Mutating a minibinder against Yersinia enterocolitica acylphosphatase

The target is acylphosphatase from Yersinia enterocolitica serotype O:8 / biotype 1B.

Target sequence: MAKVCIAAYVYGVVQGVGFRYSTQRQALALGVTGYARNCDDGSVEVVAYGEQQAVEQLMEWIKQGGPRGARVDRLLTEPYPATPFETFKIRY

Starting binder: SELEILKVLAEYLEKGEFSKVLDELEEYVEESGSKILAEIMEVFLKIKENNPFSPKPEASKQAKAMLKEILEKLEASQ

Co-folded model of the target and the binder:
């Protein structure tokens, strides 16, 4: 029932390993919209919008390490303005 | 075009820049919606997963061989 929107900042070995692509596929399978973007400091910003349980499942997948080629050392989340994204995109 | 994109990726692989190839391929797949590029992405991800701590040259060599074969087939069909 409740839709949520959060911004997650993912630190570790998360660029150059297909993290954005893998996150996009996970999000689409869960019905989560938003985006994943590589940041200049080497982190990935993941903005996720959807049903609370689905967004929580996506965050748990990230917390557990995301794709096998990545390493997630730290995950920082914060509320994001409720933004009904149409799909889940990769941004630059 | 897919051919032009693949040529650029091959250049990065010749320089040993596999991580840059993965980053660029993510963006090209997003922009184009190309099934061919998405399939290449899936293969390159499996190469990376099998070589998480391997030197770039081994992963790059396998990726280069695949890309060369695809380029030859695409150019032959032109």
């Amino acid at each position: 029932m409740a839709k949520v929107c959060i911004a997650a900042y993912v630190y570790g070995v998360v660029q150059g390993v297909g993290f954005r692509y893998s996150t996009q596929r996970q999000a689409l399978a869960l019905g989560v919209t938003g985006y994943a973007r590589n940041c200049d400091d080497g982190s990935v910003e993941v903005v996720a919008y959807g049903e609370q349980q689905a967004v929580e499942q996506l965050m748990e997948w990230i917390k557990q390490g995301g794709p096998r080629g990545a390493r997630v050392d730290r995950l920082l989340t914060e509320p994001y303005p409720a933004t009904p994204f149409e799909t889940f995109k990769i941004r630059y | 075009s897919e051919l032009e994109i693949l040529k650029v990726l091959a250049e990065y692989l010749e320089k040993g820049e596999f991580s840059k190839v993965l980053d660029e391929l993510e963006e090209y797949v997003e922009e184009s919606g190309s099934k061919i590029l998405a399939e290449i992405m899936e293969v390159f991800l499996k190469i990376k997963e099998n070589n998480p701590f391997s030197p770039k040259p081994e992963a790059s060599k396998q990726a280069k061989a695949m890309l060369k074969e695809i380029l030859e087939k695409l150019e032959a069909s032109q």

All structures and effects described here are predictions from modelling, and none has been checked at the bench.

Trial 1 makes E27S+V29I+E30M in helix 2 of the starting binder, the initial template. E27 forms a salt bridge with target R20 and touches Y92, while V29 grazes target Y21. E30 hydrogen bonds to the target's Q24 and I90 backbone and lies against K89. The predicted outcome is a much less stable complex, so the template stays. The variant cannot be placed reliably on the target. Losing two carboxylates is a plausible cause, though their effects cannot be separated.

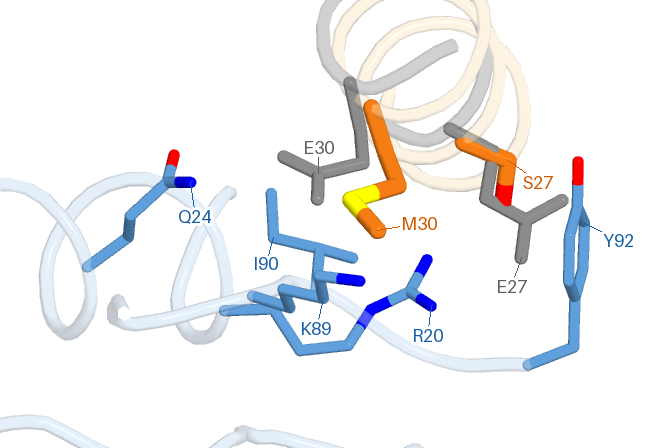
E30M and E27S near target R20, Q24, K89, I90 and Y92, with old side chains gray, new ones orange and target residues blue. Throughout, dashed lines are the polar contacts of just the one model drawn; some don't hold up in repeat predictions, and the text doesn't count them.

Trial 2 is A38T in helix 3, where the alanine only brushes target Y21. Predicted binding stays about level, and the mutation is not kept. Threonine does rest against the ring, but the extra contact seems to add little.

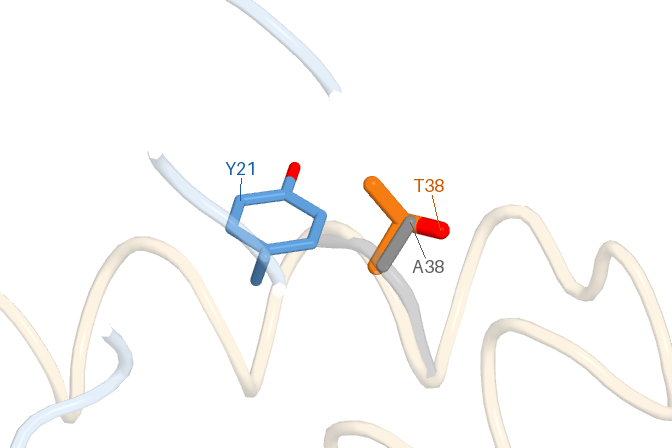
A38T beside target Y21.

Trial 3 is L22I+E30L+A38E. L22, in helix 2, covers target loop residues G16 and V17, E30 bonds to target Q24 and I90, and A38 sits near target Y21. Once these are introduced, the modelled interaction weakens sharply, and they are dropped. No dependable binding mode emerges. Leucine cannot make the hydrogen bonds of E30, which may be the trouble, but the new charge at binder position 38 could also contribute.

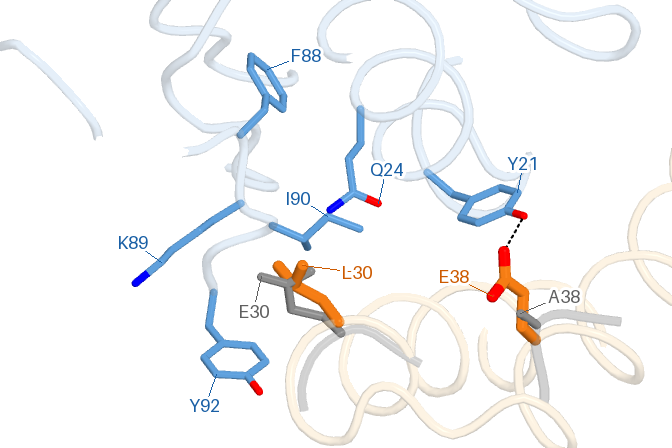
E30L and A38E with target Y21, Q24, K89 and I90.

Trial 4 is S19G+A38T+K48Q. S19, in helix 2, lies against target G16, A38 skims target Y21, and K48, in helix 3, leans on target V17. This binder is expected to bind more avidly than the template, and replaces it. Q48 hydrogen bonds to the target's V17 backbone and contacts both V17 and G69, while binder G19 and T38 hardly reach the target. An amide suits exposed loop backbone, and A38T alone is neutral, so K48Q is a plausible contributor, but it is not tested apart from the others.

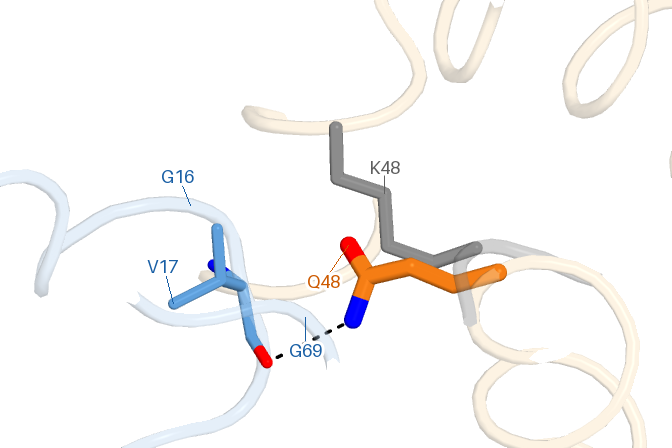
K48Q with target G16, V17 and G69.

Trial 5 is Y12K, at a helix 1 position with no lasting target contact. The computed result is a more stable complex, and this becomes the template. K12 also stays off the target, although binder T38 now settles against target Y21. The contacts do not really explain the gain; an effect on the binder's own helices or charge is possible.

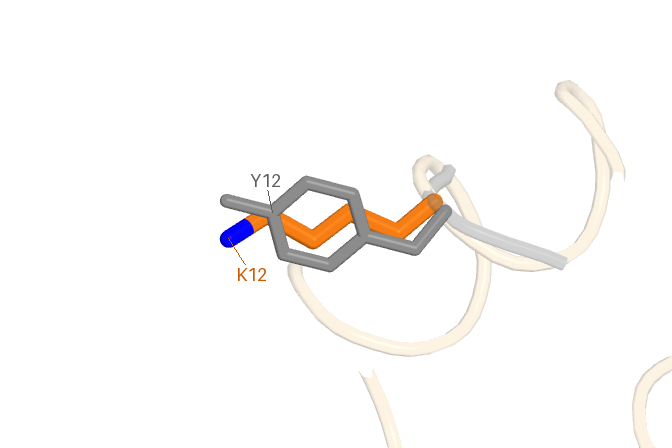
Y12K, with no target residue near enough to show.

Trial 6 is E30M+E42Y+L45Q. In this template E30 adds a salt bridge with target K89 to its hydrogen bonds. In helix 3, E42 hydrogen bonds to target Y21 and L45 presses on the same ring. Predicted binding goes down steeply, and the template stands. With no trustworthy placement to inspect, the likely reading is that disturbing both the E30 network and the surroundings of target Y21 costs too much.

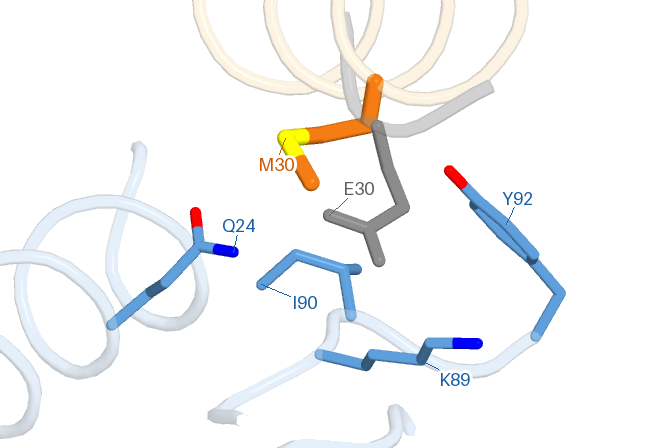
E30M with target Q24, K89, I90 and Y92.

Trial 7 is D23N+E30D+I40V. D23, in helix 2, hydrogen bonds to the target's N38, R20 and G16 backbone. E30 holds target Q24, K89 and I90, and I40, in helix 3, is off the interface. With these in place, the predicted interaction becomes far weaker, and none is kept. The model finds no convincing way to seat the variant. Each change is chemically conservative, but removing one charge and shortening the reach of another may upset closely fitted polar contacts.

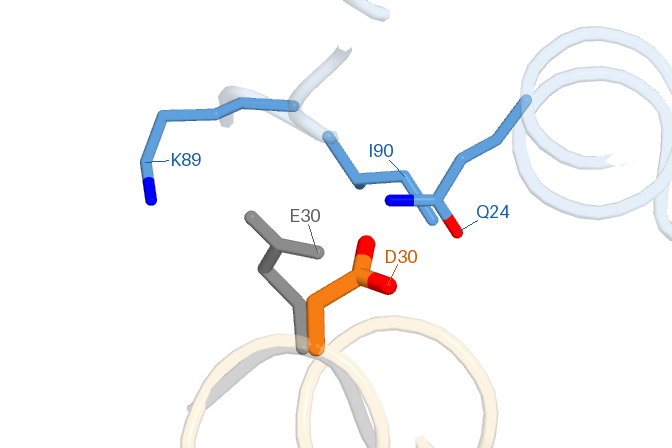
E30D, overlaid on the template's pose, with target Q24, K89 and I90.

Trial 8 is E27Y+E30A, replacing the glutamates that pair with target R20 and K89, respectively. The variant is predicted to bind far less avidly than the template and is discarded. Y27 touches only target Y92, and A30 only target I90. Binder E31 also loses target Y92, and T38 leaves target Y21. New contacts from V29 to target Y21 and from E42 to target R25 apparently cannot make up for the lost salt bridges and hydrogen bonds.

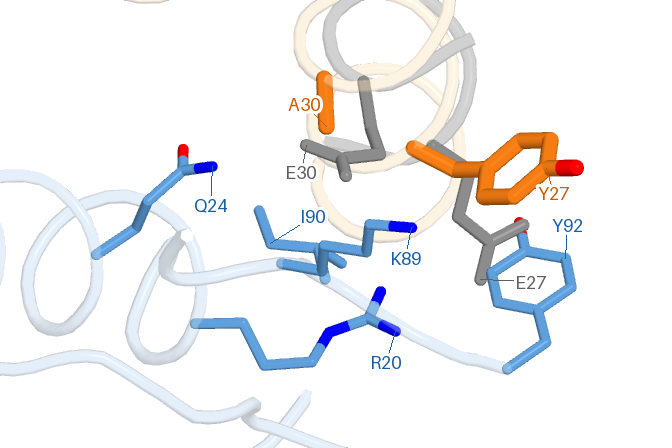
E30A and E27Y with target R20, Q24, K89, I90 and Y92.

Trial 9 is D23N+E42W. D23 bonds to target G16, R20 and N38, and E42 to target Y21. In the model, the pair greatly destabilizes the complex, so the template is retained. The variant's position on the target is uncertain even though E30 is intact. Either the aspartate's charge matters or tryptophan fits poorly beside target Y21, or perhaps both.

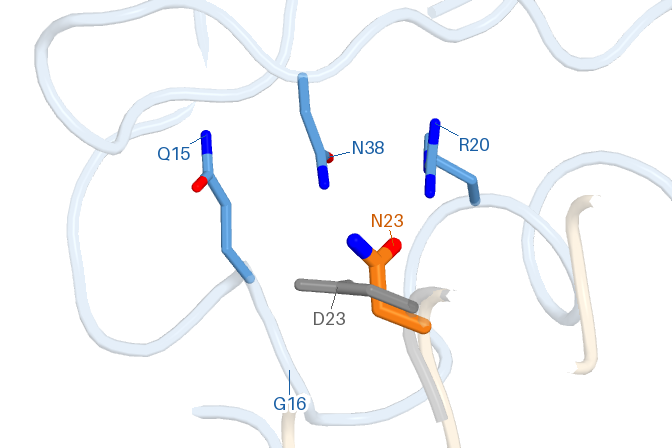
D23N, overlaid on the template's pose, with target Q15, G16, R20 and N38.

Trial 10 is P57A in helix 4, where the proline has no persistent target contact. Computed binding stays roughly put, and the template keeps its proline. A57 makes no contact either. Binder K56 gains a hydrogen bond to the target's G16 backbone while T38 slips off target Y21, changes that may offset each other.

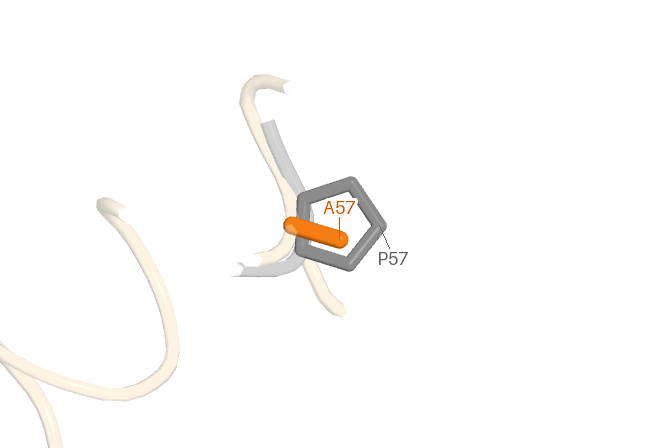
P57A, with no target residue within drawing range.

Trial 11 is E30Y+E31K. E30 engages target Q24, K89 and I90, and its helix 2 neighbour E31 hydrogen bonds to target Y92. Once both are introduced, the modelled interaction weakens greatly, and they are set aside. Y30 still lies against target K89 and I90 but makes no polar bonds, and K31 scarcely reaches target Y92. E42 gains a salt bridge with target R25, while T38 loses target Y21. Bulk seems a poor substitute for polar bonding here.

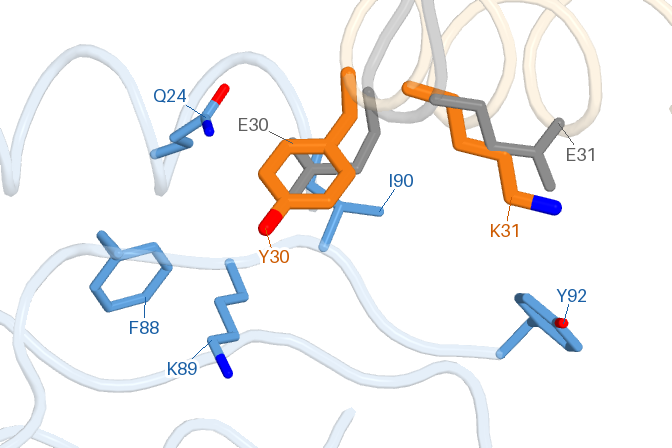
E30Y and E31K with target Q24, K89, I90 and Y92.

Trial 12 is V29I+K64L. V29 just grazes target Y21, and K64, in helix 4, has no regular target contact. This binder is expected to bind more avidly and becomes the template. I29 now packs against target Y21, while L64 stays off the interface. The extra methyl group may fill a gap beside the ring, though K64L could help indirectly. V29I was also in trial 1, so a losing combination need not condemn each of its members.

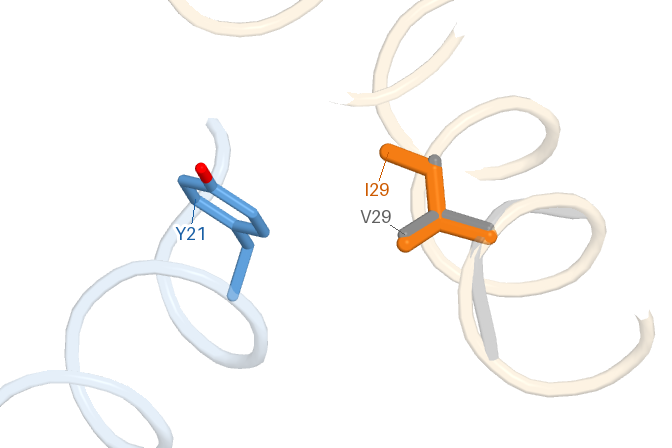
V29I beside target Y21.

Trial 13 is E27T+Q48Y. E27 pairs with target R20 and touches Y92, while Q48 bonds to the target's V17 backbone. The predicted outcome is a less stable complex, and neither mutation is kept. T27 retains target Y92 but loses R20. Y48 still contacts target V17 and G69, with its hydrogen bond moving to the G69 backbone. The lost salt bridge is the likelier cause, though the two mutations are not tested separately.

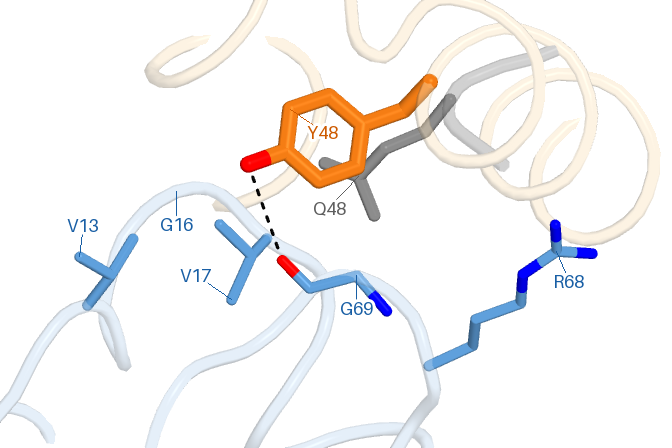
Q48Y with target G16, V17, R68 and G69.

Trial 14 is L22I+Y28K+E39K. L22 covers target G16 and V17, whereas Y28 in helix 2 and E39 in helix 3 have no consistent target partner. Predicted binding holds about steady, so the template is unchanged. I22 covers the same loop and neither lysine engages the target, which probably explains the tie.

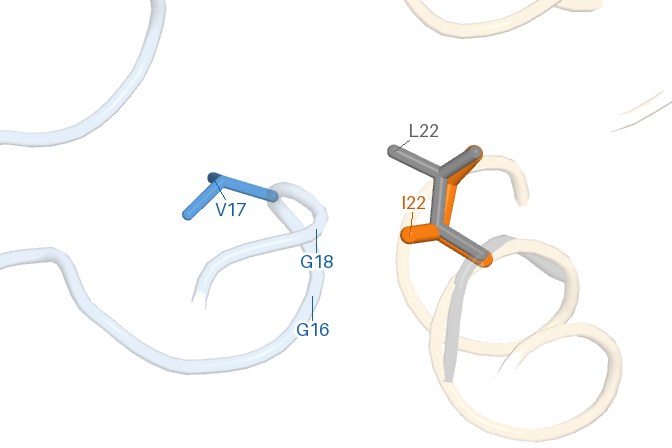
L22I with target G16, V17 and G18.

Trial 15 is L22V+I29F+E30D. L22 rests on target G16 and V17, I29 on target Y21, and E30 on target Q24, K89 and I90. With these introduced, the computed interaction weakens severely, and the set is dropped. Yet all three new residues keep their predecessors' contacts, including the polar bonds at position 30. Elsewhere, E31 loses its packing against target Y92, and T38 against target Y21. The contacts hardly explain so large a fall; perhaps the shorter acid and larger ring strain the fit.

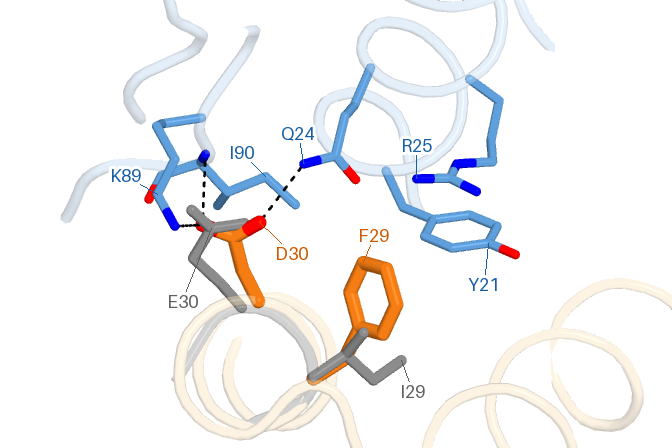
E30D and I29F with target Y21, Q24, R25, K89 and I90.

Trial 16 is L22I alone, at the leucine lying over target G16 and V17. The variant is predicted to bind about as avidly as the template, which stays. Isoleucine makes the same contacts, suggesting that this spot accepts either branching pattern in a hydrophobic side chain of this size.

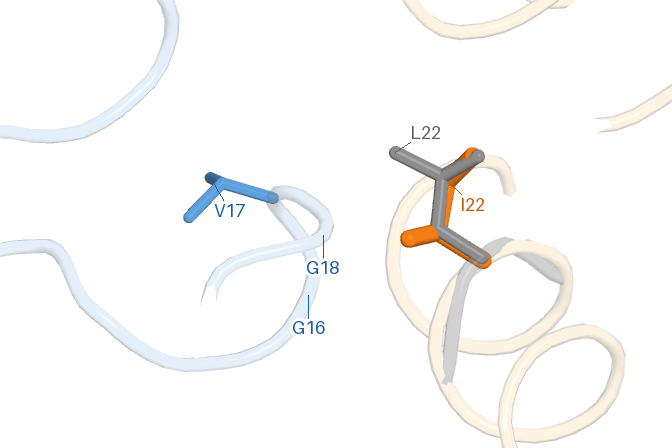
L22I beside the target's G16, V17 and G18.

Trial 17 is E11K, a charge reversal at a helix 1 position with no stable target contact. The modelled complex is essentially unchanged, and the mutation is not adopted. K11 also stays off the target. Added positive charge in this helix therefore seems insufficient to explain the effect of Y12K.

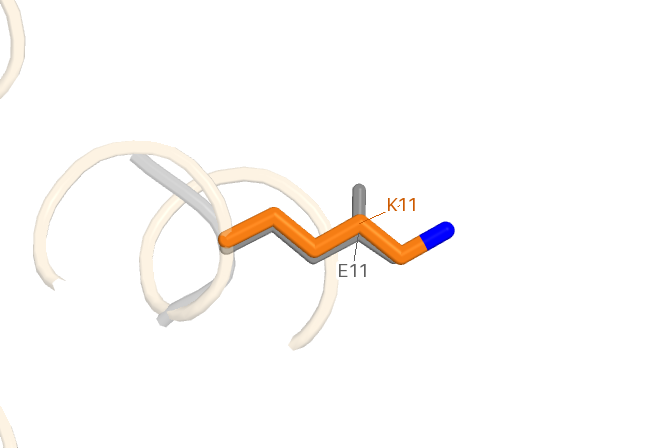
E11K, with no target residue close enough to appear.

Trial 18 is L22A+E30G. L22 spans target G16 and V17, and E30 ties together target Q24, K89 and I90. Predicted binding drops a long way, and the template stands. A22 reaches only target G16, and G30 barely meets target I90. E27 also loses packing against target R20, and I29 against target Y21. Trimming both side chains probably loosens the hold of helix 2, and glycine may weaken the helix itself.

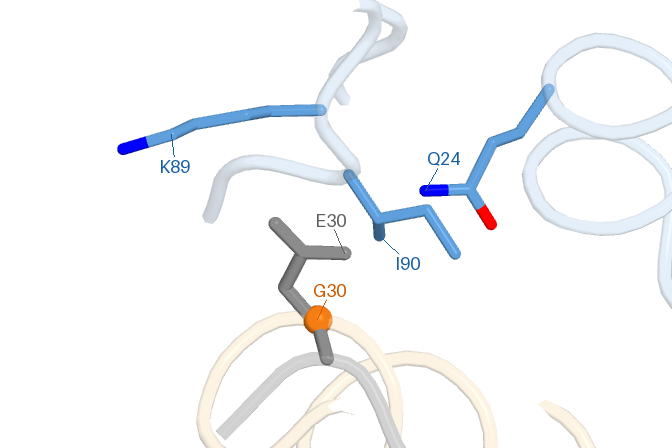
E30G with target Q24, K89 and I90.

The best design is the template from trial 12, carrying Y12K+S19G+V29I+A38T+K48Q+K64L. It is predicted to bind far better than the starting binder, and its interface is modelled with confidence.

Final binder: SELEILKVLAEKLEKGEFGKVLDELEEYIEESGSKILTEIMEVFLKIQENNPFSPKPEASKQALAMLKEILEKLEASQ

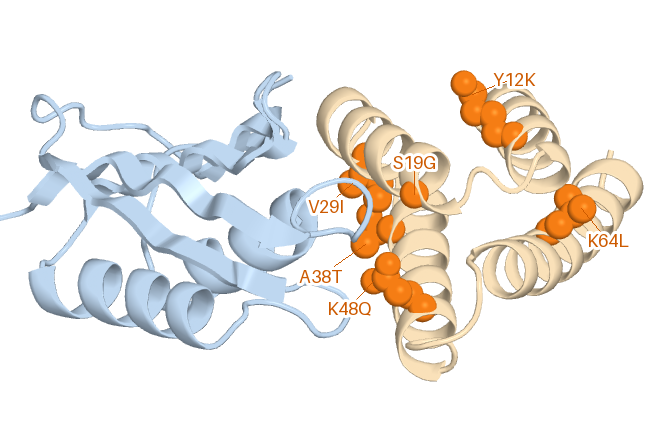
The final complex, with the target pale blue, the binder pale orange and side chains that differ from the start as orange spheres.

The predictions favor an acidic face on binder helix 2. D23 bonds to target G16 and N38, E27 pairs with target R20, and E31 bonds to target Y92. E26, never mutated here, pairs with target R20 and bonds to the backbone of F19, R20 and Y21. Position 30 appears to need glutamate for target Q24, K89 and I90: every variant replacing it fares far worse, even with aspartate, although each also carries other mutations.

Around target Y21, the favored arrangement is close packing from binder I29, T38, M41 and L45, plus a hydrogen bond from E42. At the target's G16 and V17, the predictions favor leucine or isoleucine at binder position 22, and the best design reaches the loop backbone with glutamine at 48, beside E49 on target R68. Positions off the interface can matter too, as K12 shows. What the predictions argue against are combinations that neutralize or shorten the target-facing acids of helix 2, or that put large aromatics beside target Y21.